# Fitting an antibody to a bacterial DUF1934 protein

A tyrosine follows a proline in one loop of the target, putting two rings side by side near a stretch of β-strands. The target was a bacterial DUF1934 domain-containing protein, possibly a single domain of it, and the binder was an antibody Fv.

Target sequence: MSQPSGQQVPVKLHVTTHIYNGKNKESIEWIGFGQYLEKDTSKYIKYEEIIEEGTIKTIIKITEKEGLILRSGAVKMRLPFLINKQKVGSYESPYGVFQLVTDTKRLALEVEQQATTGSLDILYDLKMQGSNNGTYHMTISFKEETE

Starting antibody: VH: QVQLPESGPRLVKPSETLSLTCSVSGESITAGLNLWTWIRQHPGKGLEWIGNILGESNTDYSPSLKTRLTISIDTSKNQFYLRLNSATAADTAVYYCARNNLQIGFYGGGKMQIDVWGQGTTVTVSS VL: DIVMTQSPLSLPVTPGEPASISCRSSQSLVNSLGYNILDWYLQKPGQSPQLLIYLASNRASGVPDRFSGSGSGTYFTLKISRVEAEDVGVYYCMQALQPPHTFGQGTKVEIK

Co-folded model of the target and the binder:
Amino acid sequence: MSQPSGQQVPVKLHVTTHIYNGKNKESIEWIGFGQYLEKDTSKYIKYEEIIEEGTIKTIIKITEKEGLILRSGAVKMRLPFLINKQKVGSYESPYGVFQLVTDTKRLALEVEQQATTGSLDILYDLKMQGSNNGTYHMTISFKEETE
Amino acid sequence: QVQLPESGPRLVKPSETLSLTCSVSGESITAGLNLWTWIRQHPGKGLEWIGNILGESNTDYSPSLKTRLTISIDTSKNQFYLRLNSATAADTAVYYCARNNLQIGFYGGGKMQIDVWGQGTTVTVSS
Amino acid sequence: DIVMTQSPLSLPVTPGEPASISCRSSQSLVNSLGYNILDWYLQKPGQSPQLLIYLASNRASGVPDRFSGSGSGTYFTLKISRVEAEDVGVYYCMQALQPPHTFGQGTKVEIK
Repeated sequence: MSQPSGQQVPVKLHVTTHIYNGKNKESIEWIGFGQYLEKDTSKYIKYEEIIEEGTIKTIIKITEKEGLILRSGAVKMRLPFLINKQKVGSYESPYGVFQLVTDTKRLALEVEQQATTGSLDILYDLKMQGSNNGTYHMTISFKEETE
Repeated sequence: QVQLPESGPRLVKPSETLSLTCSVSGESITAGLNLWTWIRQHPGKGLEWIGNILGESNTDYSPSLKTRLTISIDTSKNQFYLRLNSATAADTAVYYCARNNLQIGFYGGGKMQIDVWGQGTTVTVSS
Repeated sequence: DIVMTQSPLSLPVTPGEPASISCRSSQSLVNSLGYNILDWYLQKPGQSPQLLIYLASNRASGVPDRFSGSGSGTYFTLKISRVEAEDVGVYYCMQALQPPHTFGQGTKVEIK
């Protein structure tokens, strides 16, 4: 397969996560800059967040039916996604390592071919150490950063 | 508004089982990610962690008590329990139940803190 | 077990003056992410303990900024920049790196 991609494209990112737990809804929003790249059949979104505890680097890998979110730095997290399947991941917090289970309801990435502009939509239920931890709706819109 | 009243016998005879109940009010015991915890304080001494339970069966016990200790949970009653077999005078203490709350940050690090304590119940082991 | 040793065990203070409490652990409290898993609690007279400082240096919600924590590895310090009358009670350090979670012996802070 031809490999014309592999160069990282600077993008502006708008990341929104809605968390539903019973009757409660919590929303988290982040706007910043990162990178988009394609390699083989995979698409990647990378960004860094600065939080009180330090820096968190996030890498999101998407294929047709699978996704993976990796976070490293102040925490260490692996969130795998497979449409309509449960997958086992992990979260290393300051206080220990916890098993995660994702139950993926929606996983969609749309990218415009001529411009690096697109959106990612992930909807999943999360369990942590066997306990229900809510339903997560993560959306990312991104647009190529122009000079 | 979450409260953790302890209950159970205040006097236990040696060799019998020390049994305490923690009733969780103000939230479901299955809500969030909580290590439901027992801590005791001997007369004139400091705090001693006994153990905790996460979910229905993930227990951690103090090694010095492990062979005599059971911590369990009943989600239908919104309660968790301490059972310490073969009690001795050395088990005389104020017993606290506590919520050790783990908040896992989606974009960042989590934190864990014992953020709710019961009022404490004195248990005396004496003939 | 990780042994936690506090000093001093008794600390008479004058209101308005600074106070300092140390805590030593028998082994490093640094986890694989580089965090020091060391918390400070205050048990005021007649009350249950309350969290003051977590992860060695972070103030818990609602804790006045006159309280600060510092240290790394095996040696930690809690400081009160200007002691107030409501600060009396017993201060405990606690490690949560590994079970059994262990407390220091406590430092009783009281007004002279």

Every structure here was computed, and every gain, loss or unchanged result is an estimate rather than a measurement. Antibody residues carry H: or L: for the heavy or light chain, target residues have no prefix, and numbering runs sequentially along each chain. Each candidate was made from the current lead and compared with it. The starting antibody, which served as the first lead, could not be placed reliably on the target.

## The antibody loops and the target surface

The first candidate, H:F106L+L:Y35H, replaced a phenylalanine in CDR-H3 and a tyrosine in CDR-L1 with smaller side chains. Neither original residue had contacts that could be trusted. The pair was predicted to be harmless but brought no gain. The placement remained uncertain, so there was no interface to interpret, and the starting antibody stayed the lead.

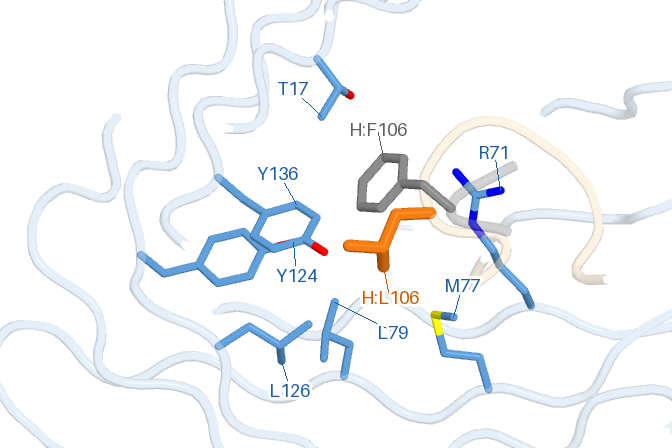
H:F106L is shown near target residues including M77, L79 and L126, with the old side chain gray, the new one orange and the target's residues blue. The close-ups each come from a single predicted structure, whose polar contacts are dashed; the description keeps to bonds found in a majority of the models.

H:A31R put a long, positive side chain into CDR-H1, in place of an alanine with no assignable partner. It made no real difference to the prediction and was not kept. The antibody still had no dependable position, leaving the arginine's role unknown.

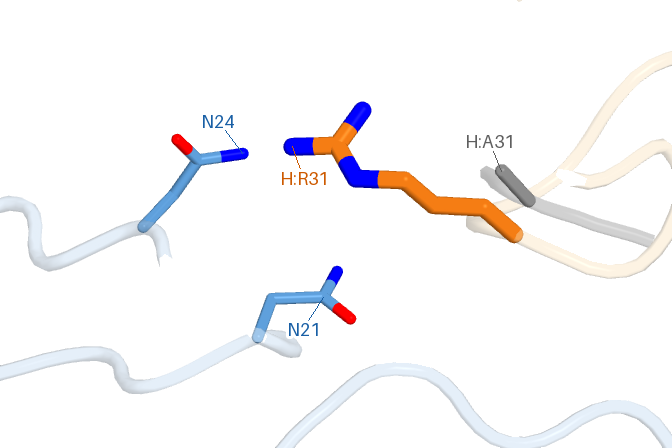
H:A31R is shown with target residues N21 and N24.

H:G108S+L:N58K added a hydroxyl to CDR-H3 and a positive charge to CDR-L2, again at positions whose contacts were unknown. This combination was predicted to be helpful and became the current lead. The antibody now settled into a definite pose, in which L:K58 formed salt bridges with E52 and E53, while H:S108 only grazed I51 and E53. A lysine suits two adjacent glutamates, and that attraction may have helped orient the antibody. Neither mutation was tried alone, however, so the credit belonged to the pair.

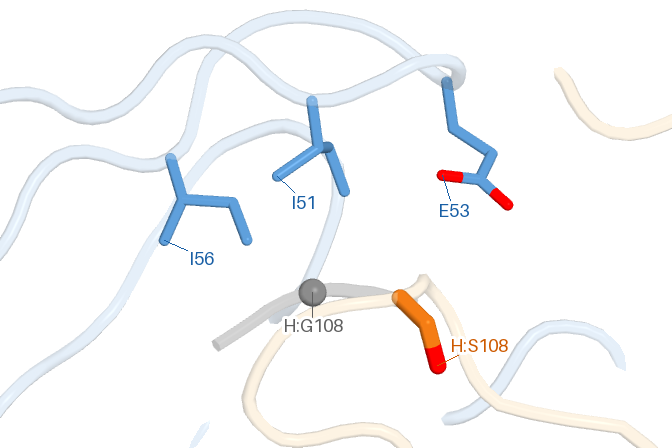
H:G108S is shown with target residues I51, E53 and I56.

H:A31R was then tried on this lead, where the alanine made no consistent contact with the target. The predicted effect was neutral, and the lead stood. The arginine brushed N21 and N24, and elsewhere H:F106 came to rest against L79. A glancing approach to two uncharged amides probably offered too little to matter.

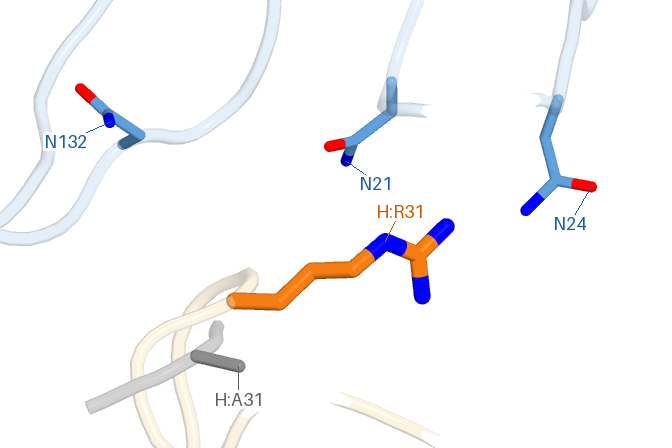
H:A31R is shown with target residues N21, N24 and N132.

H:I104L+H:G109Y changed two CDR-H3 positions. The isoleucine lay against Y91 and M128, and the glycine skimmed I51, E53, V75, Y91 and P94. Together the mutations were predicted to be harmless, with no advantage, and were set aside. The leucine kept both of the isoleucine's partners, as might be expected of an equally sized hydrophobic residue. The tyrosine leaned on E53 and P94, and a backbone hydrogen bond linked it to Y91. The contacts did not explain why these additions brought no benefit.

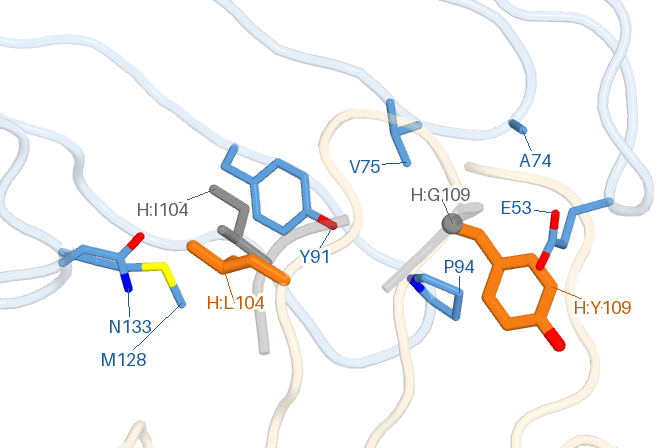
H:G109Y and H:I104L are shown with target residues including E53, Y91, P94 and M128.

H:Y107W+L:I37Y enlarged one residue in each chain. In CDR-H3, H:Y107 had hydrogen-bonded to T17 and nestled against T17, I28 and E49. In CDR-L1, L:I37 had rested on P94 and Y95, the target's proline and tyrosine pair. The prediction for this candidate was severely harmful, and it was rejected. The antibody could no longer be positioned with confidence. Tryptophan lacks the tyrosine hydroxyl, and either larger ring might have crowded its site, but the damage could not be assigned to one mutation.

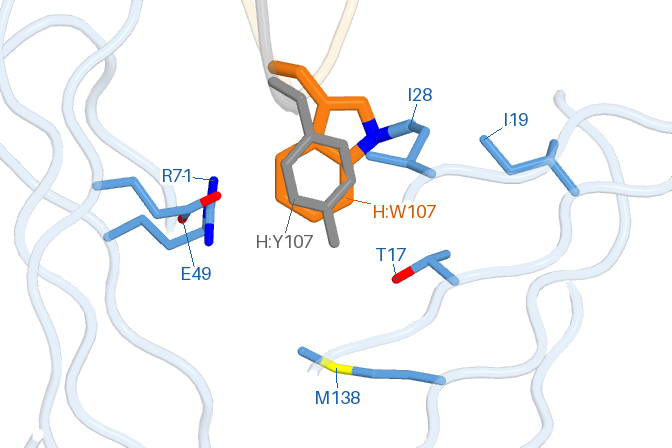
H:Y107W is shown with target residues including T17, I28 and E49.

## The P94–Y95 loop and the edge at N21

L:I37V removed a single carbon from the side chain that touched P94 and Y95. This trim was predicted to be helpful, and the candidate took over as the current lead. The valine kept its contact with Y95 and gave up P94, which L:L55 now reached. H:F106 also gained contact with L79. The shorter side chain plausibly let the light chain settle more closely around the target loop. A preference for a small residue here would also fit the result of the candidate carrying L:I37Y, although that one had a second mutation.

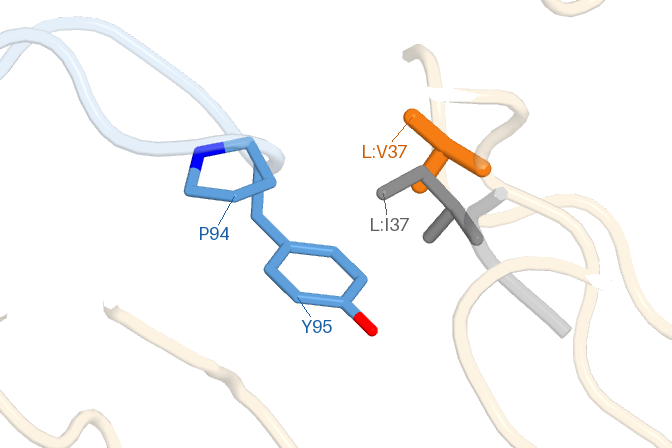
L:I37V is shown with target residues P94 and Y95.

L:S32K+L:A96V altered a CDR-L1 serine that hydrogen-bonded to E92 and a CDR-L3 alanine that sat against Y95. The two together were predicted to be harmful and were dropped. The valine still met Y95, but the lysine made only a faint contact with E92. Opposite charges need suitable geometry to form a salt bridge, and the lysine may have been too long for a partner that serine already reached. A cost from the bulkier valine could not be excluded.

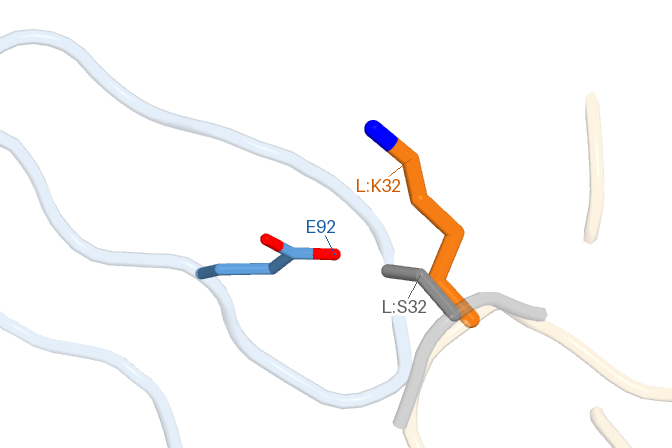
L:S32K is shown with target residue E92.

H:A31R returned on the lead that now included L:V37, with the alanine still lacking a steady partner. This time the mutation was predicted to be harmful, and it was discarded. The arginine did form a hydrogen bond to the backbone of N21. Such a bond may not repay the cost of restraining a flexible side chain and displacing water, but the contacts gave no clear reason for the decline.

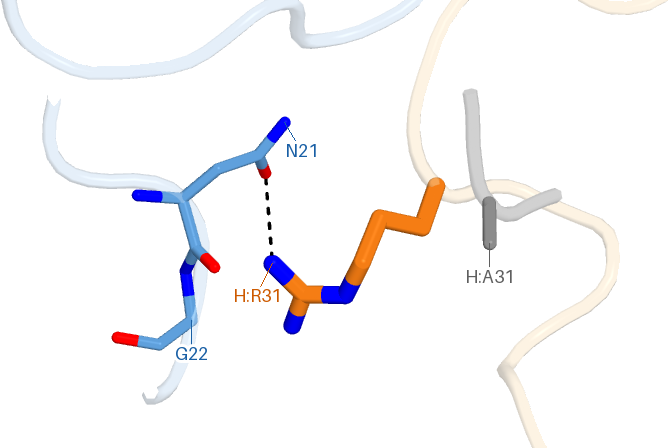
H:A31R is shown with target residues N21 and G22.

L:N31S shortened a CDR-L1 asparagine that lay against P94 and hydrogen-bonded to its backbone. The change was predicted to be harmless, though no improvement, so the asparagine stayed. The serine kept the surface contact and lost the hydrogen bond, suggesting that this particular bond contributed little on balance.

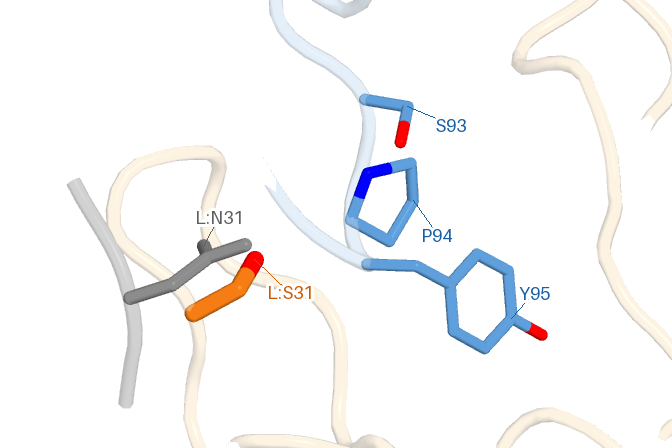
L:N31S is shown with target residues S93, P94 and Y95.

L:S32Q revisited the serine bonded to E92, this time as a single mutation. It was predicted to be harmful, and the lead was unchanged. Like the lysine before it, the glutamine scarcely met E92. L:A96 also lost its contact with Y95, while H:F106 gained one with L126. Both longer residues had forfeited the hydrogen bond, one charged and one neutral, so the position appeared to need a short donor.

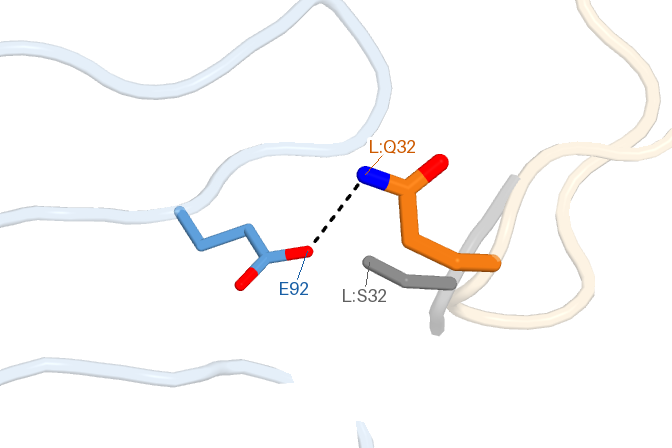
L:S32Q is shown with target residue E92.

## The heavy chain and the strands around E26 and W30

H:G110K gave a long, positive side chain to a CDR-H3 glycine that had only lightly touched Y91 and P94. The mutation was predicted to be very helpful, and this candidate became the current lead. The pose shifted, and the lysine formed a salt bridge with E26 while lying against I28. Lysine suits such a site because its hydrocarbon stem can cover a hydrophobic residue while its tip reaches an acid.

The effects spread well beyond that position. H:T30 gained a hydrogen bond to N21, and H:E56 gained a backbone hydrogen bond with S131. H:I104 traded its side-chain packing with Y91 and M128 for contact with E53, and H:L102 left M128. The large predicted gain therefore probably reflected the rearranged interface as well as the new salt bridge.

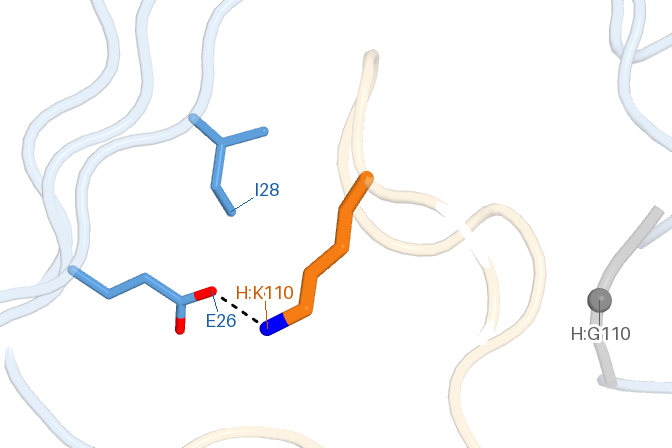
H:G110K is shown with target residues E26 and I28, with the old binder laid onto the new pose.

H:L54P+H:S108T was tried in this arrangement. The CDR-H2 leucine touched F98 and Q129. The serine now sat against W30 and Y47 and hydrogen-bonded to Y47, E49 and R71. The predictions treated the pair as harmless, without a gain, and it was not carried forward. The proline kept Q129 but lost F98, and H:F106 lost M128. The threonine added packing against V15 and E49 and retained the bonds to Y47 and R71, but not the one to E49. Gains and losses may simply have cancelled.

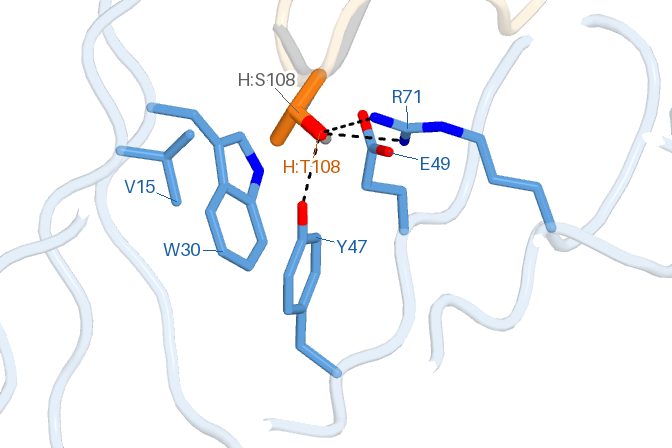
H:S108T is shown with target residues V15, W30, Y47, E49 and R71.

H:A31R was tested in the shifted pose, where the alanine just reached N21. Its predicted effect was negligible, and the alanine was retained. The arginine formed a salt bridge with E26, while H:I104 lost contact with V75. Since H:K110 already paired with E26 in the lead, a second positive charge may have had little to add. Across all the backgrounds tried, this arginine was never predicted to help, whatever contacts it made.

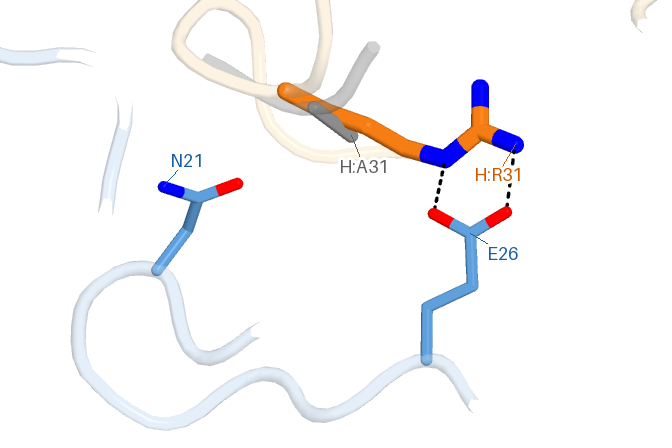
H:A31R is shown with target residues N21 and E26.

## The whole interface

The best design carried H:G108S+H:G110K+L:I37V+L:N58K. It was predicted to be far better than the starting antibody and had a confidently modelled interface.

Final antibody: VH: QVQLPESGPRLVKPSETLSLTCSVSGESITAGLNLWTWIRQHPGKGLEWIGNILGESNTDYSPSLKTRLTISIDTSKNQFYLRLNSATAADTAVYYCARNNLQIGFYSGKKMQIDVWGQGTTVTVSS VL: DIVMTQSPLSLPVTPGEPASISCRSSQSLVNSLGYNVLDWYLQKPGQSPQLLIYLASKRASGVPDRFSGSGSGTYFTLKISRVEAEDVGVYYCMQALQPPHTFGQGTKVEIK

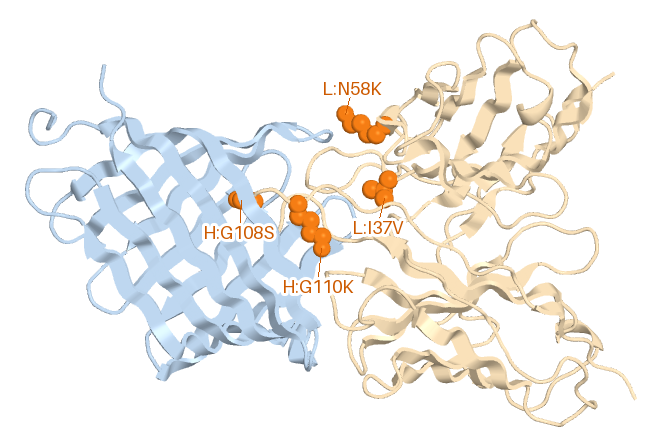
The whole final complex is shown with the target pale blue, the binder pale orange and the side chains that differ from the start as orange spheres.

The predictions favored a CDR-H3 that spread across the target's strands with a mix of hydrophobic and polar residues. H:F106 covered M77, Y91, L100, L126 and M128, and H:Y107 lay against I19, I28 and Y136, although neither ring was tested alone. H:S108 placed a small hydroxyl among Y47, E49 and R71, where threonine also seemed acceptable. Position H:110 called for a long, positive side chain able to cross I28 and reach E26.

Around P94 and Y95, the models favored compact hydrophobic residues, most clearly L:V37, supported by L:L55, L:A96, H:L102 and H:I104. E92 was best served by the short hydroxyl of L:S32. L:K58 arrived with the first reliable pose and stayed beside the acidic loop, though it ended up hydrogen-bonded to the backbone of E52 rather than in its earlier salt bridges.

The predictions argued against longer side chains at L:32, against enlarging H:107 and L:37 together, and against arginine at H:31. An added charge or hydrogen bond did not guarantee a gain, and the largest predicted benefit came from a side chain that matched both an acid and the hydrophobic surface beside it.